Notebook: a minibinder for a bacterial pyridoxamine 5'-phosphate oxidase family protein

The site on this target poses a mixed chemical problem. Greasy and aromatic side chains lie on its strands, but acids, a lysine and an arginine sit among and around them. A binder must cover the greasy part without burying a charge that has no partner, and must place its own charges where they meet opposite ones. The target is a pyridoxamine 5'-phosphate oxidase family protein from bacteria; the binder is a 73-residue minibinder.

Structures and binding effects here are all computed; nothing has been measured.

Target sequence: MMNLENYFTETKGTGIIASANREGEVNTAIFSRPHIAADGTMVFIMGDNRTHANLQANPHASFLFMEAAPGYRGSRFYLTKIAEEENDELVRELCRRCKEVNNPDSMRKRYVVYFYINKQLPLIGTEE
Starting binder: NNREEAFRKVLEELEEIGKGDKILARSVKFLRENLADAEIVKVVMEPLIKLLEKEGKISSKEAKELIEFVKSQ

On the target, Ile82, Tyr114 and Tyr116 form much of the greasy surface. Asp39, Glu84 and Glu85 supply negative charge, and Arg22 and Lys81 positive charge. The starting binder meets them mainly with its second and third helices. Ile23, Arg26, Ser27 and Phe30 lie on helix 2; Ile40, Val43, Val44, Pro47, Lys50 and Leu51 lie on helix 3. Asp37, in the loop between these helices, and Glu39, at the start of helix 3, both form salt bridges with target Arg22. Each mutant below is compared with the parent, the best design so far.

1. The first substitution is Asp37Trp, in the loop before helix 3, where the parent's aspartate forms a salt bridge with target Arg22. The mutant is predicted to weaken binding, so the parent stays. Trp37 still lies against Arg22, but a neutral ring cannot replace the charge pairing, which probably accounts for the loss.

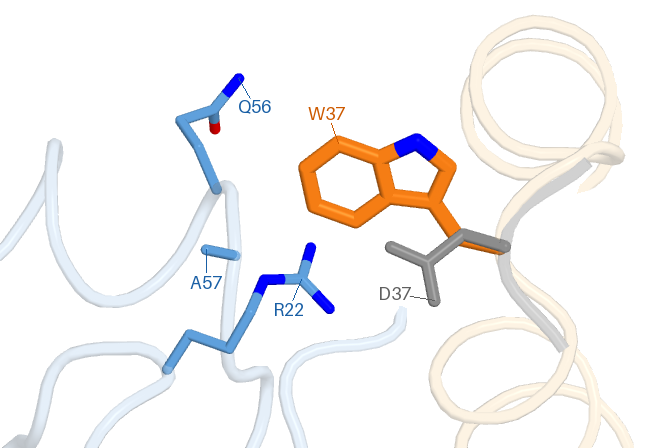
Close-up of Asp37Trp near target Arg22, Gln56 and Ala57, with the old side chain in gray, the new one in orange and target residues in blue. In every panel, a dashed line is a polar contact in that particular model; the description keeps to bonds found in a majority of the models.

2. Pro47Asp/Leu51Phe changes two helix 3 positions. In the parent, Pro47 packs against target Thr80, Ile82 and Tyr116, and Leu51 against Tyr116. This mutant comes out far behind in the prediction and is dropped. The model gives no reliable placement for the new side chains, so there are no new contacts to read. An acid facing Ile82 and Tyr116 is a plausible problem, but the two substitutions are not separated.

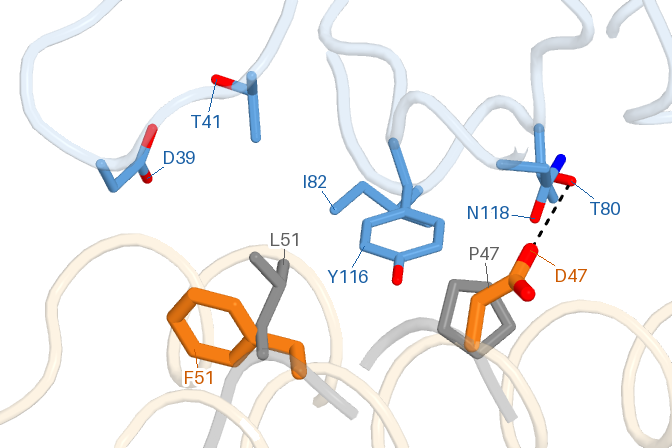
Close-up of Pro47Asp and Leu51Phe near target Asp39, Thr41, Thr80, Ile82, Tyr116 and Asn118.

3. Glu39Asn removes the charge at the start of helix 3, where Glu39 forms a salt bridge with target Arg22. Predicted binding is essentially unchanged, and the parent is kept. Asn39 has no lasting contact with the target, while the binder's Leu48 gains packing on Ile82. Perhaps Asp37, still acidic, answers Arg22 well enough alone.

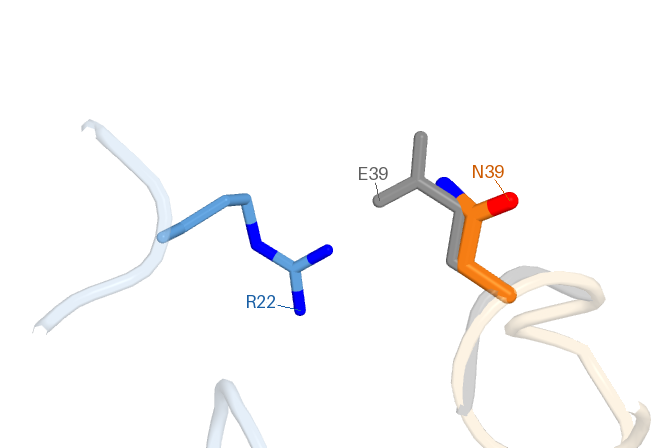
Close-up of Glu39Asn near target Arg22.

4. Ser27Leu falls in the middle of helix 2. The parent's serine uses its side chain to hydrogen bond to the backbone of target Ile82. The substitution is predicted to weaken binding greatly, and the parent remains in place. No trustworthy new pose emerges. Leucine is larger and cannot make that hydrogen bond, a likely reason for the drop.

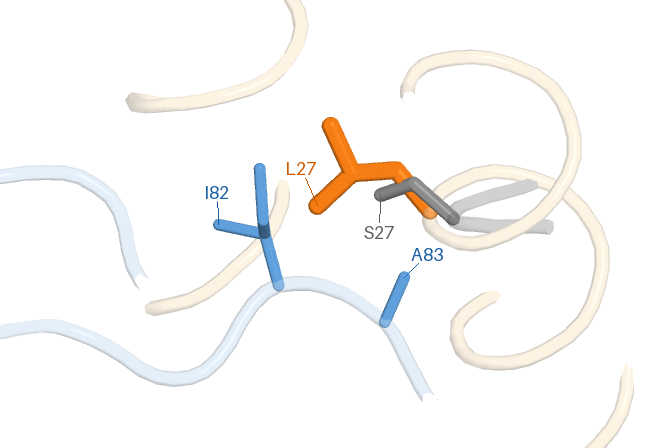
Close-up of Ser27Leu, laid onto the parent's pose, near target Ile82 and Ala83.

5. Val43Asn puts a polar side chain on helix 3, where Val43 packs against target Pro59 and His60. The prediction puts mutant and parent level, so nothing is carried forward. Asn43 keeps its contact with His60 and adds a hydrogen bond to it, but loses Pro59. Polar and greasy contacts may roughly offset each other here.

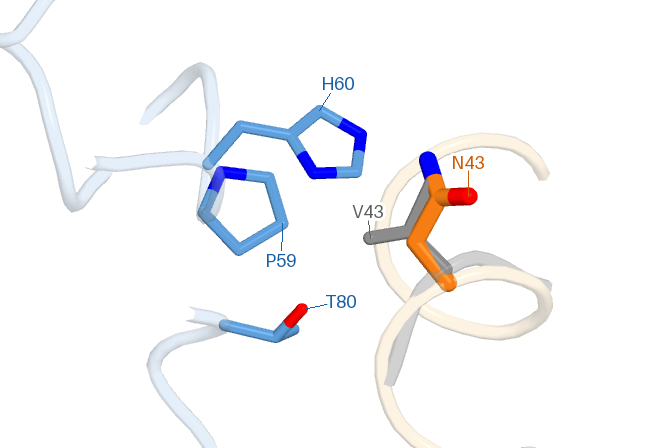
Close-up of Val43Asn near target Pro59, His60 and Thr80.

6. Ile40Leu is a subtle change near the start of helix 3, where Ile40 packs against target Ala57. It is predicted to strengthen binding by a large margin and becomes the new parent. Leu40 now rests on Gln56, and the whole binder shifts. Ile23 gains Thr41 and Tyr116 while losing Tyr114; Arg26 forms a salt bridge with Asp39 and gives up its packing on Glu85; the binder's Asp21 moves away from the like-charged Asp39. Leucine and isoleucine are equally greasy and differ only in shape, so the gain may owe more to the new pose than to the local contact.

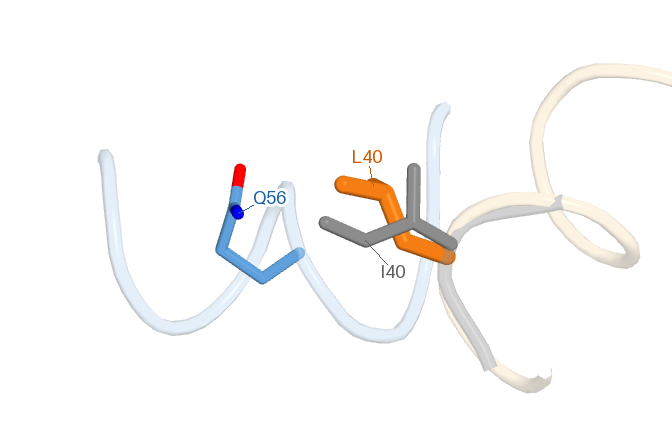
Close-up of Ile40Leu near target Gln56, with the old binder laid onto the new pose.

7. Arg26Ile/Glu39Asp/Leu40Ile/Val44Trp makes four substitutions, one of which restores the original Ile40. In the parent, Arg26 pairs with target Asp39, hydrogen bonds to Tyr114 and packs on Ala83 and Tyr114. Glu39 pairs with Arg22, Leu40 lies on Gln56 and Val44 on Ile82. The mutant comes out far behind in the prediction, and the parent stands. Its side chains cannot be placed reliably. Losing the arginine's charge may contribute, but the blame cannot be divided among the four.

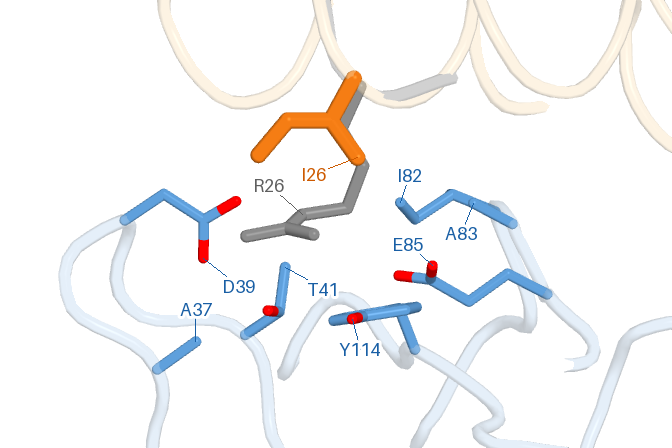
Close-up of Arg26Ile, laid onto the parent's pose, near target Ala37, Asp39, Thr41, Ile82, Ala83, Glu85 and Tyr114.

8. Ile23Thr alters the start of helix 2, where Ile23 packs against target Asp39, Thr41, Ile82 and Tyr116. Alone in this parent, it is predicted to weaken binding, and it is not kept. Thr23 hydrogen bonds to Asp39. The pose moves, and Arg26 trades its Asp39 salt bridge for one with Glu85, losing its hydrogen bond to Tyr114. Asp37 pairs with Arg22. The smaller, more polar threonine probably gives up too much greasy contact in this setting.

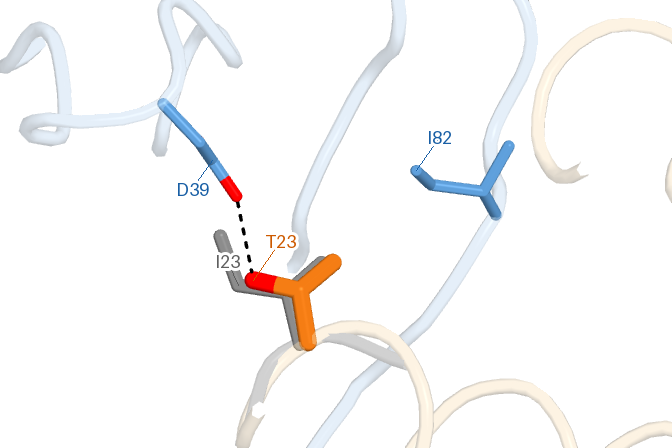
Close-up of Ile23Thr near target Asp39 and Ile82, with the old binder laid onto the new pose.

9. Phe30Tyr/Val44Ile pairs a helix 2 change with a helix 3 change. Phe30 packs on target Ala83 and Glu84; Val44 packs on Ile82. Together the substitutions are predicted to strengthen binding, and this mutant becomes the parent. Tyr30 keeps both old contacts and adds packing and a hydrogen bond to Lys81. Ile44 keeps Ile82 and also reaches Lys81. An added hydroxyl and a slightly larger greasy side chain both seem to suit the site, though their shares are unknown.

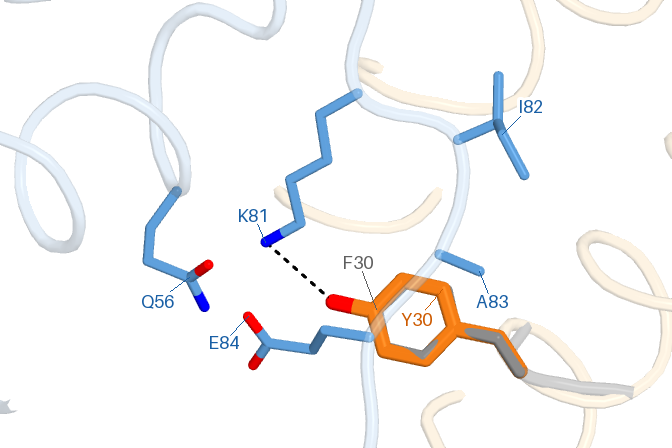
Close-up of Phe30Tyr near target Gln56, Lys81, Ile82, Ala83 and Glu84.

10. Arg26His tests the helix 2 arginine by itself. In the parent, Arg26 pairs with target Asp39, hydrogen bonds to Tyr114 and packs on Ala83 and Tyr114. The histidine mutant comes out behind in the prediction, leaving the parent unchanged. His26 turns to Glu85, with a hydrogen bond and packing. As the pose shifts, Ile23 loses Asp39, Thr41 and Ile82 but gains Tyr114, and Asp21 returns close to Asp39. Histidine is shorter and less reliably charged, so it is probably a weaker partner for the acids here.

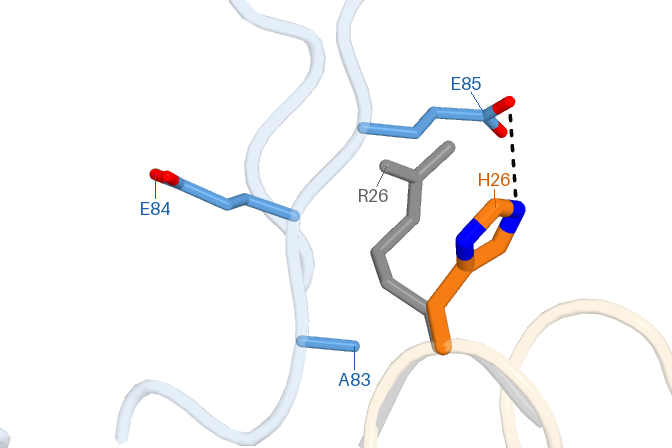
Close-up of Arg26His near target Ala83, Glu84 and Glu85, with the old binder laid onto the new pose.

11. Leu51Val/Lys54Leu affects the later part of helix 3. Leu51 packs on target Tyr116, and Lys54 hydrogen bonds to the same tyrosine. The pair is predicted to weaken binding greatly, so the parent holds its place. Val51 still touches Tyr116, but Leu54 finds no lasting contact. Elsewhere, the Tyr30 hydrogen bond to Lys81 and the Glu39 salt bridge with Arg22 disappear. Loss of the polar link from Lys54 may matter, although neither substitution is isolated.

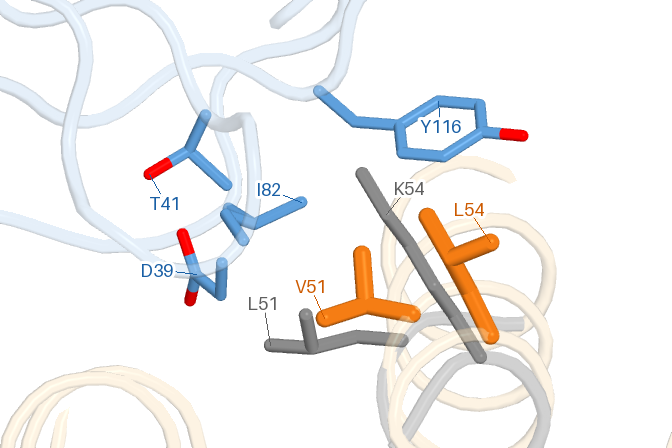
Close-up of Leu51Val and Lys54Leu near target Asp39, Thr41, Ile82 and Tyr116, with the old binder laid onto the new pose.

12. Ser27Pro/Glu39Lys/Ile44Lys/Lys54Arg spreads four substitutions over helices 2 and 3. Ser27 hydrogen bonds to the backbone of target Ile82 and packs on it; Glu39 pairs with Arg22; Ile44 packs on Lys81 and Ile82; Lys54 hydrogen bonds to Tyr116. The combination falls far behind in the prediction and is set aside. No new contact can be read with confidence. New positive charges facing Arg22 and Lys81 could repel them, but the individual effects remain mixed.

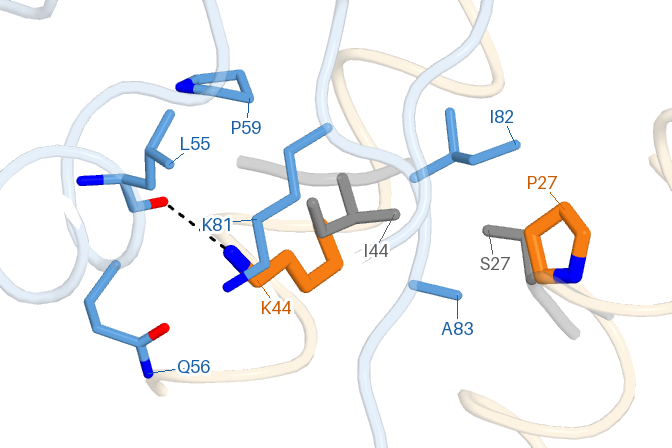
Close-up of Ile44Lys and Ser27Pro near target Leu55, Gln56, Pro59, Lys81, Ile82 and Ala83.

13. Ser27Tyr/Tyr30Phe enlarges one helix 2 residue and removes the hydroxyl from another. Ser27 bonds to the backbone of target Ile82 and packs on it. Tyr30 bonds to Lys81 and packs on Lys81, Ala83 and Glu84. The mutant is predicted to weaken binding by a large margin; the parent is retained. Tyr27 packs on Asp39 and Ile82 without the old hydrogen bond, and Phe30 reaches only Ile82. Ile23 loses Thr41, Ile82 and Tyr116, while Arg26 pairs with Glu85 and Pro47 gains Tyr116. The bulk of Tyr27 may push the helix aside, though both substitutions could contribute.

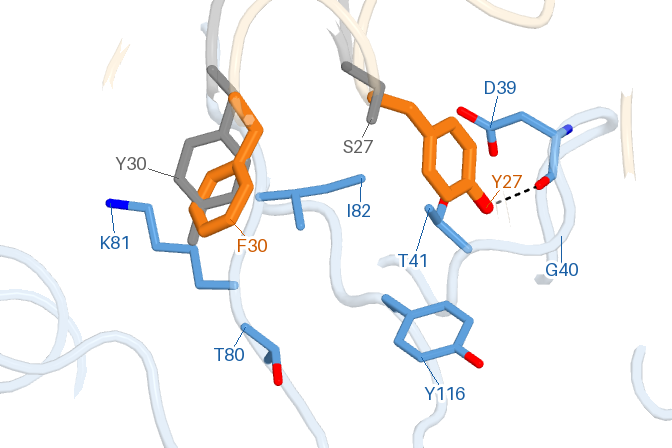
Close-up of Tyr30Phe and Ser27Tyr near target Asp39, Gly40, Thr41, Thr80, Lys81, Ile82 and Tyr116, with the old binder laid onto the new pose.

14. Arg26Trp/Ser27Gly changes neighbors on helix 2. Arg26 pairs with target Asp39, hydrogen bonds to Tyr114 and packs on Ala83 and Tyr114; Ser27 bonds to the backbone of Ile82 and packs on it. This pair comes out far behind in the prediction, and the parent carries on. Trp26 packs broadly on Lys81, Ile82, Ala83 and Glu84, but Gly27 has only a faint contact with Ile82. The binder's Lys22 now pairs with Glu85, while Ile23 exchanges Asp39, Thr41 and Tyr116 for Ala83 and Tyr114. Broad aromatic packing apparently does not repay the lost polar contacts.

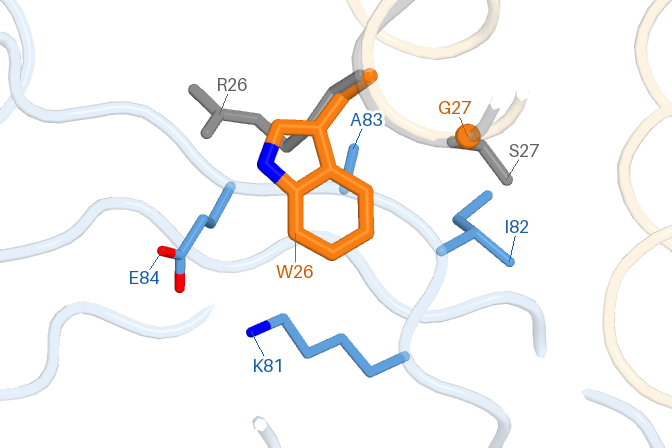
Close-up of Arg26Trp and Ser27Gly near target Lys81, Ile82, Ala83 and Glu84, with the old binder laid onto the new pose.

15. Val41Ala trims a helix 3 residue that has no lasting contact with the target. Even so, it is predicted to weaken binding greatly, and the parent is unchanged. Ala41 touches nothing on the target either, but the pose shifts: Ile23 loses Thr41, Ile82 and Tyr116 and gains Tyr114, Arg26 packs on Glu85, and Asp21 nears Asp39. Direct contacts at position 41 do not explain the result; the smaller side chain may disturb packing within the binder itself.

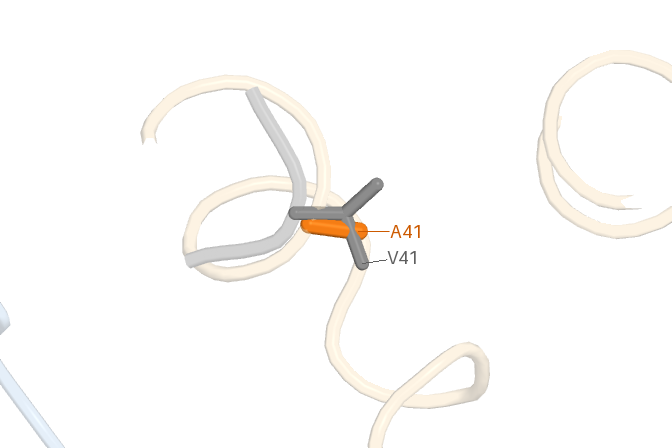
Close-up of Val41Ala, with the old binder laid onto the new pose and no target residue close enough to be drawn.

16. Arg26Val/Val43Met combines changes on helices 2 and 3. Arg26 has its salt bridge with target Asp39 and its contacts with Ala83 and Tyr114; Val43 packs on Ala57 and Pro59. The mutant is predicted to weaken binding, so it goes no further. Val26 packs on Ala83 and Glu85, and Met43 on Pro59 and His60. Ile23 loses Asp39, Thr41 and Ile82 but gains Tyr114; Lys22 pairs with Glu85, and Asp21 sits near Asp39. A neutral valine cannot pair with an acid, a likely cost, though Met43 may share in the result.

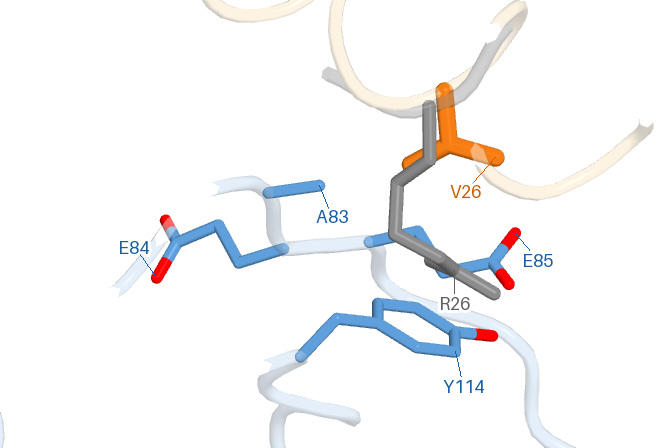
Close-up of Arg26Val near target Ala83, Glu84, Glu85 and Tyr114, with the old binder laid onto the new pose.

17. Glu12Asp/Ile23Thr/Asn34Arg/Pro47Ala includes two positions, 12 on helix 1 and 34 in a loop, that have no lasting target contact. Ile23 packs on target Asp39, Thr41, Ile82 and Tyr116, and Pro47 on Thr80. The combination comes out ahead in the prediction and becomes the parent. Thr23 hydrogen bonds to Thr41 and packs on Thr41, Ile82 and Tyr114; Ala47 touches Thr80 and Tyr116. Arg26 switches its salt bridge from Asp39 to Glu85, Glu39 loses Arg22, and Asp21 lies against Asp39 despite the like charge. Asp12 and Arg34 still make no lasting contact. Ile23Thr alone weakens predicted binding in an earlier parent, so its effect seems to depend on its surroundings; the contacts do not show which substitution drives the gain.

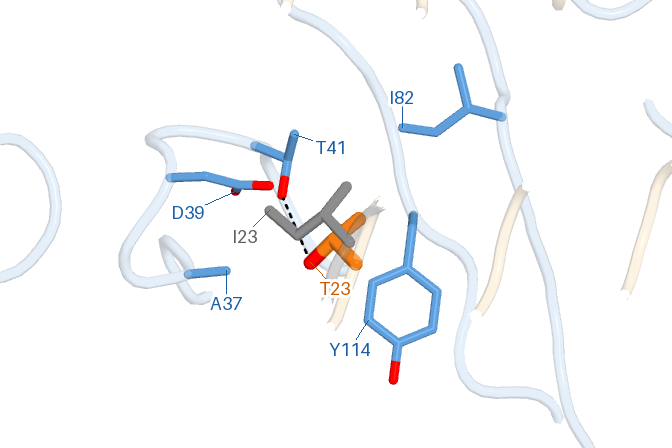
Close-up of Ile23Thr near target Ala37, Asp39, Thr41, Ile82 and Tyr114, with the old binder laid onto the new pose.

18. Ala47Leu/Lys50Thr/Leu51Tyr/Glu55Lys reworks the later part of helix 3. Ala47 packs on target Thr80 and Tyr116, Lys50 on Tyr116, and Leu51 on Asp39, Thr41 and Tyr116, while Glu55 sits near the like-charged Asp39. The mutant is predicted to weaken binding, and the parent survives. Leu47 keeps both contacts, Thr50 and Lys55 have no lasting ones, and Tyr51 keeps only Tyr116. Thr23 now bonds to Asp39 rather than Thr41, and Arg26 regains Asp39 and Ala83. Lost packing from positions 50 and 51 may outweigh any relief from removing the acid at 55.

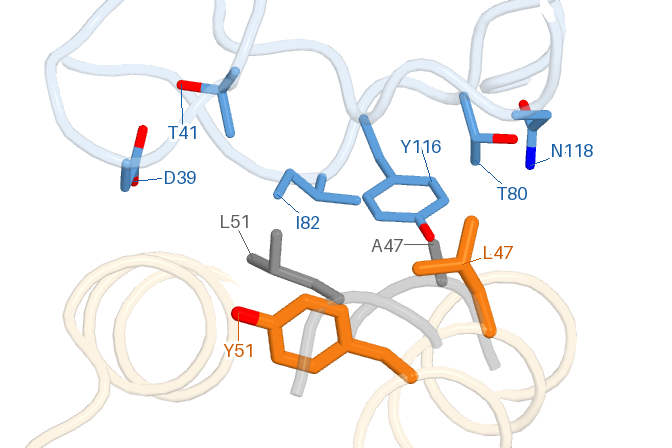
Close-up of Ala47Leu and Leu51Tyr near target Asp39, Thr41, Thr80, Ile82, Tyr116 and Asn118.

The best design is therefore the mutant from paragraph 17, which also carries Ile40Leu, Phe30Tyr and Val44Ile. Its predicted binding is far stronger than that of the starting binder.

Final binder: NNREEAFRKVLDELEEIGKGDKTLARSVKYLRERLADAELVKVIMEALIKLLEKEGKISSKEAKELIEFVKSQ

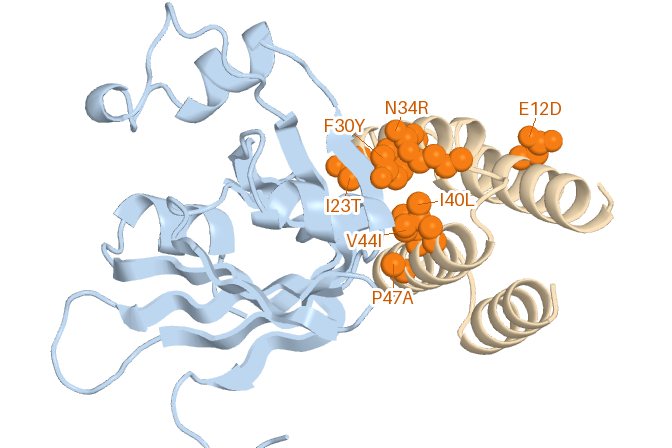
The whole final complex, with the target in pale blue, the binder in pale orange and the side chains that differ from the start as orange spheres.

What the predictions favor is a helix 2 that mixes polar and aromatic contacts beside a mostly greasy helix 3. Position 27 calls for a small side chain that can hydrogen bond to the backbone of target Ile82: serine holds against leucine, proline, tyrosine and glycine, though only leucine is tested alone. Arginine is favored at 26, near Asp39, Glu85 and Tyr114; histidine alone is worse, and isoleucine, tryptophan and valine all fall behind in combinations. Tyrosine at 30 suits Lys81, with the caution that it is always changed alongside another residue.

On helix 3, leucine at 40 has the clearest support, since it gives a large gain by itself. Isoleucine at 44 and leucine at 51 fit the greasy surface around Ile82 and Tyr116, but the evidence comes from combinations. Alanine at 47 is acceptable in the best design, without proof that it drives the gain. Position 43 tolerates valine or asparagine. Valine at 41 is worth keeping even though it does not touch the target.

Charge needs care. Aspartate at 37 is preferred over tryptophan opposite Arg22, whereas the acid at 39 appears dispensable. Threonine at 23 is favored only in the company of the other late substitutions. The patterns to avoid are loss of the polar side chain at 27, loss of the arginine at 26, and, more tentatively, charged groups pushed into the greasy patch at 44 or 47.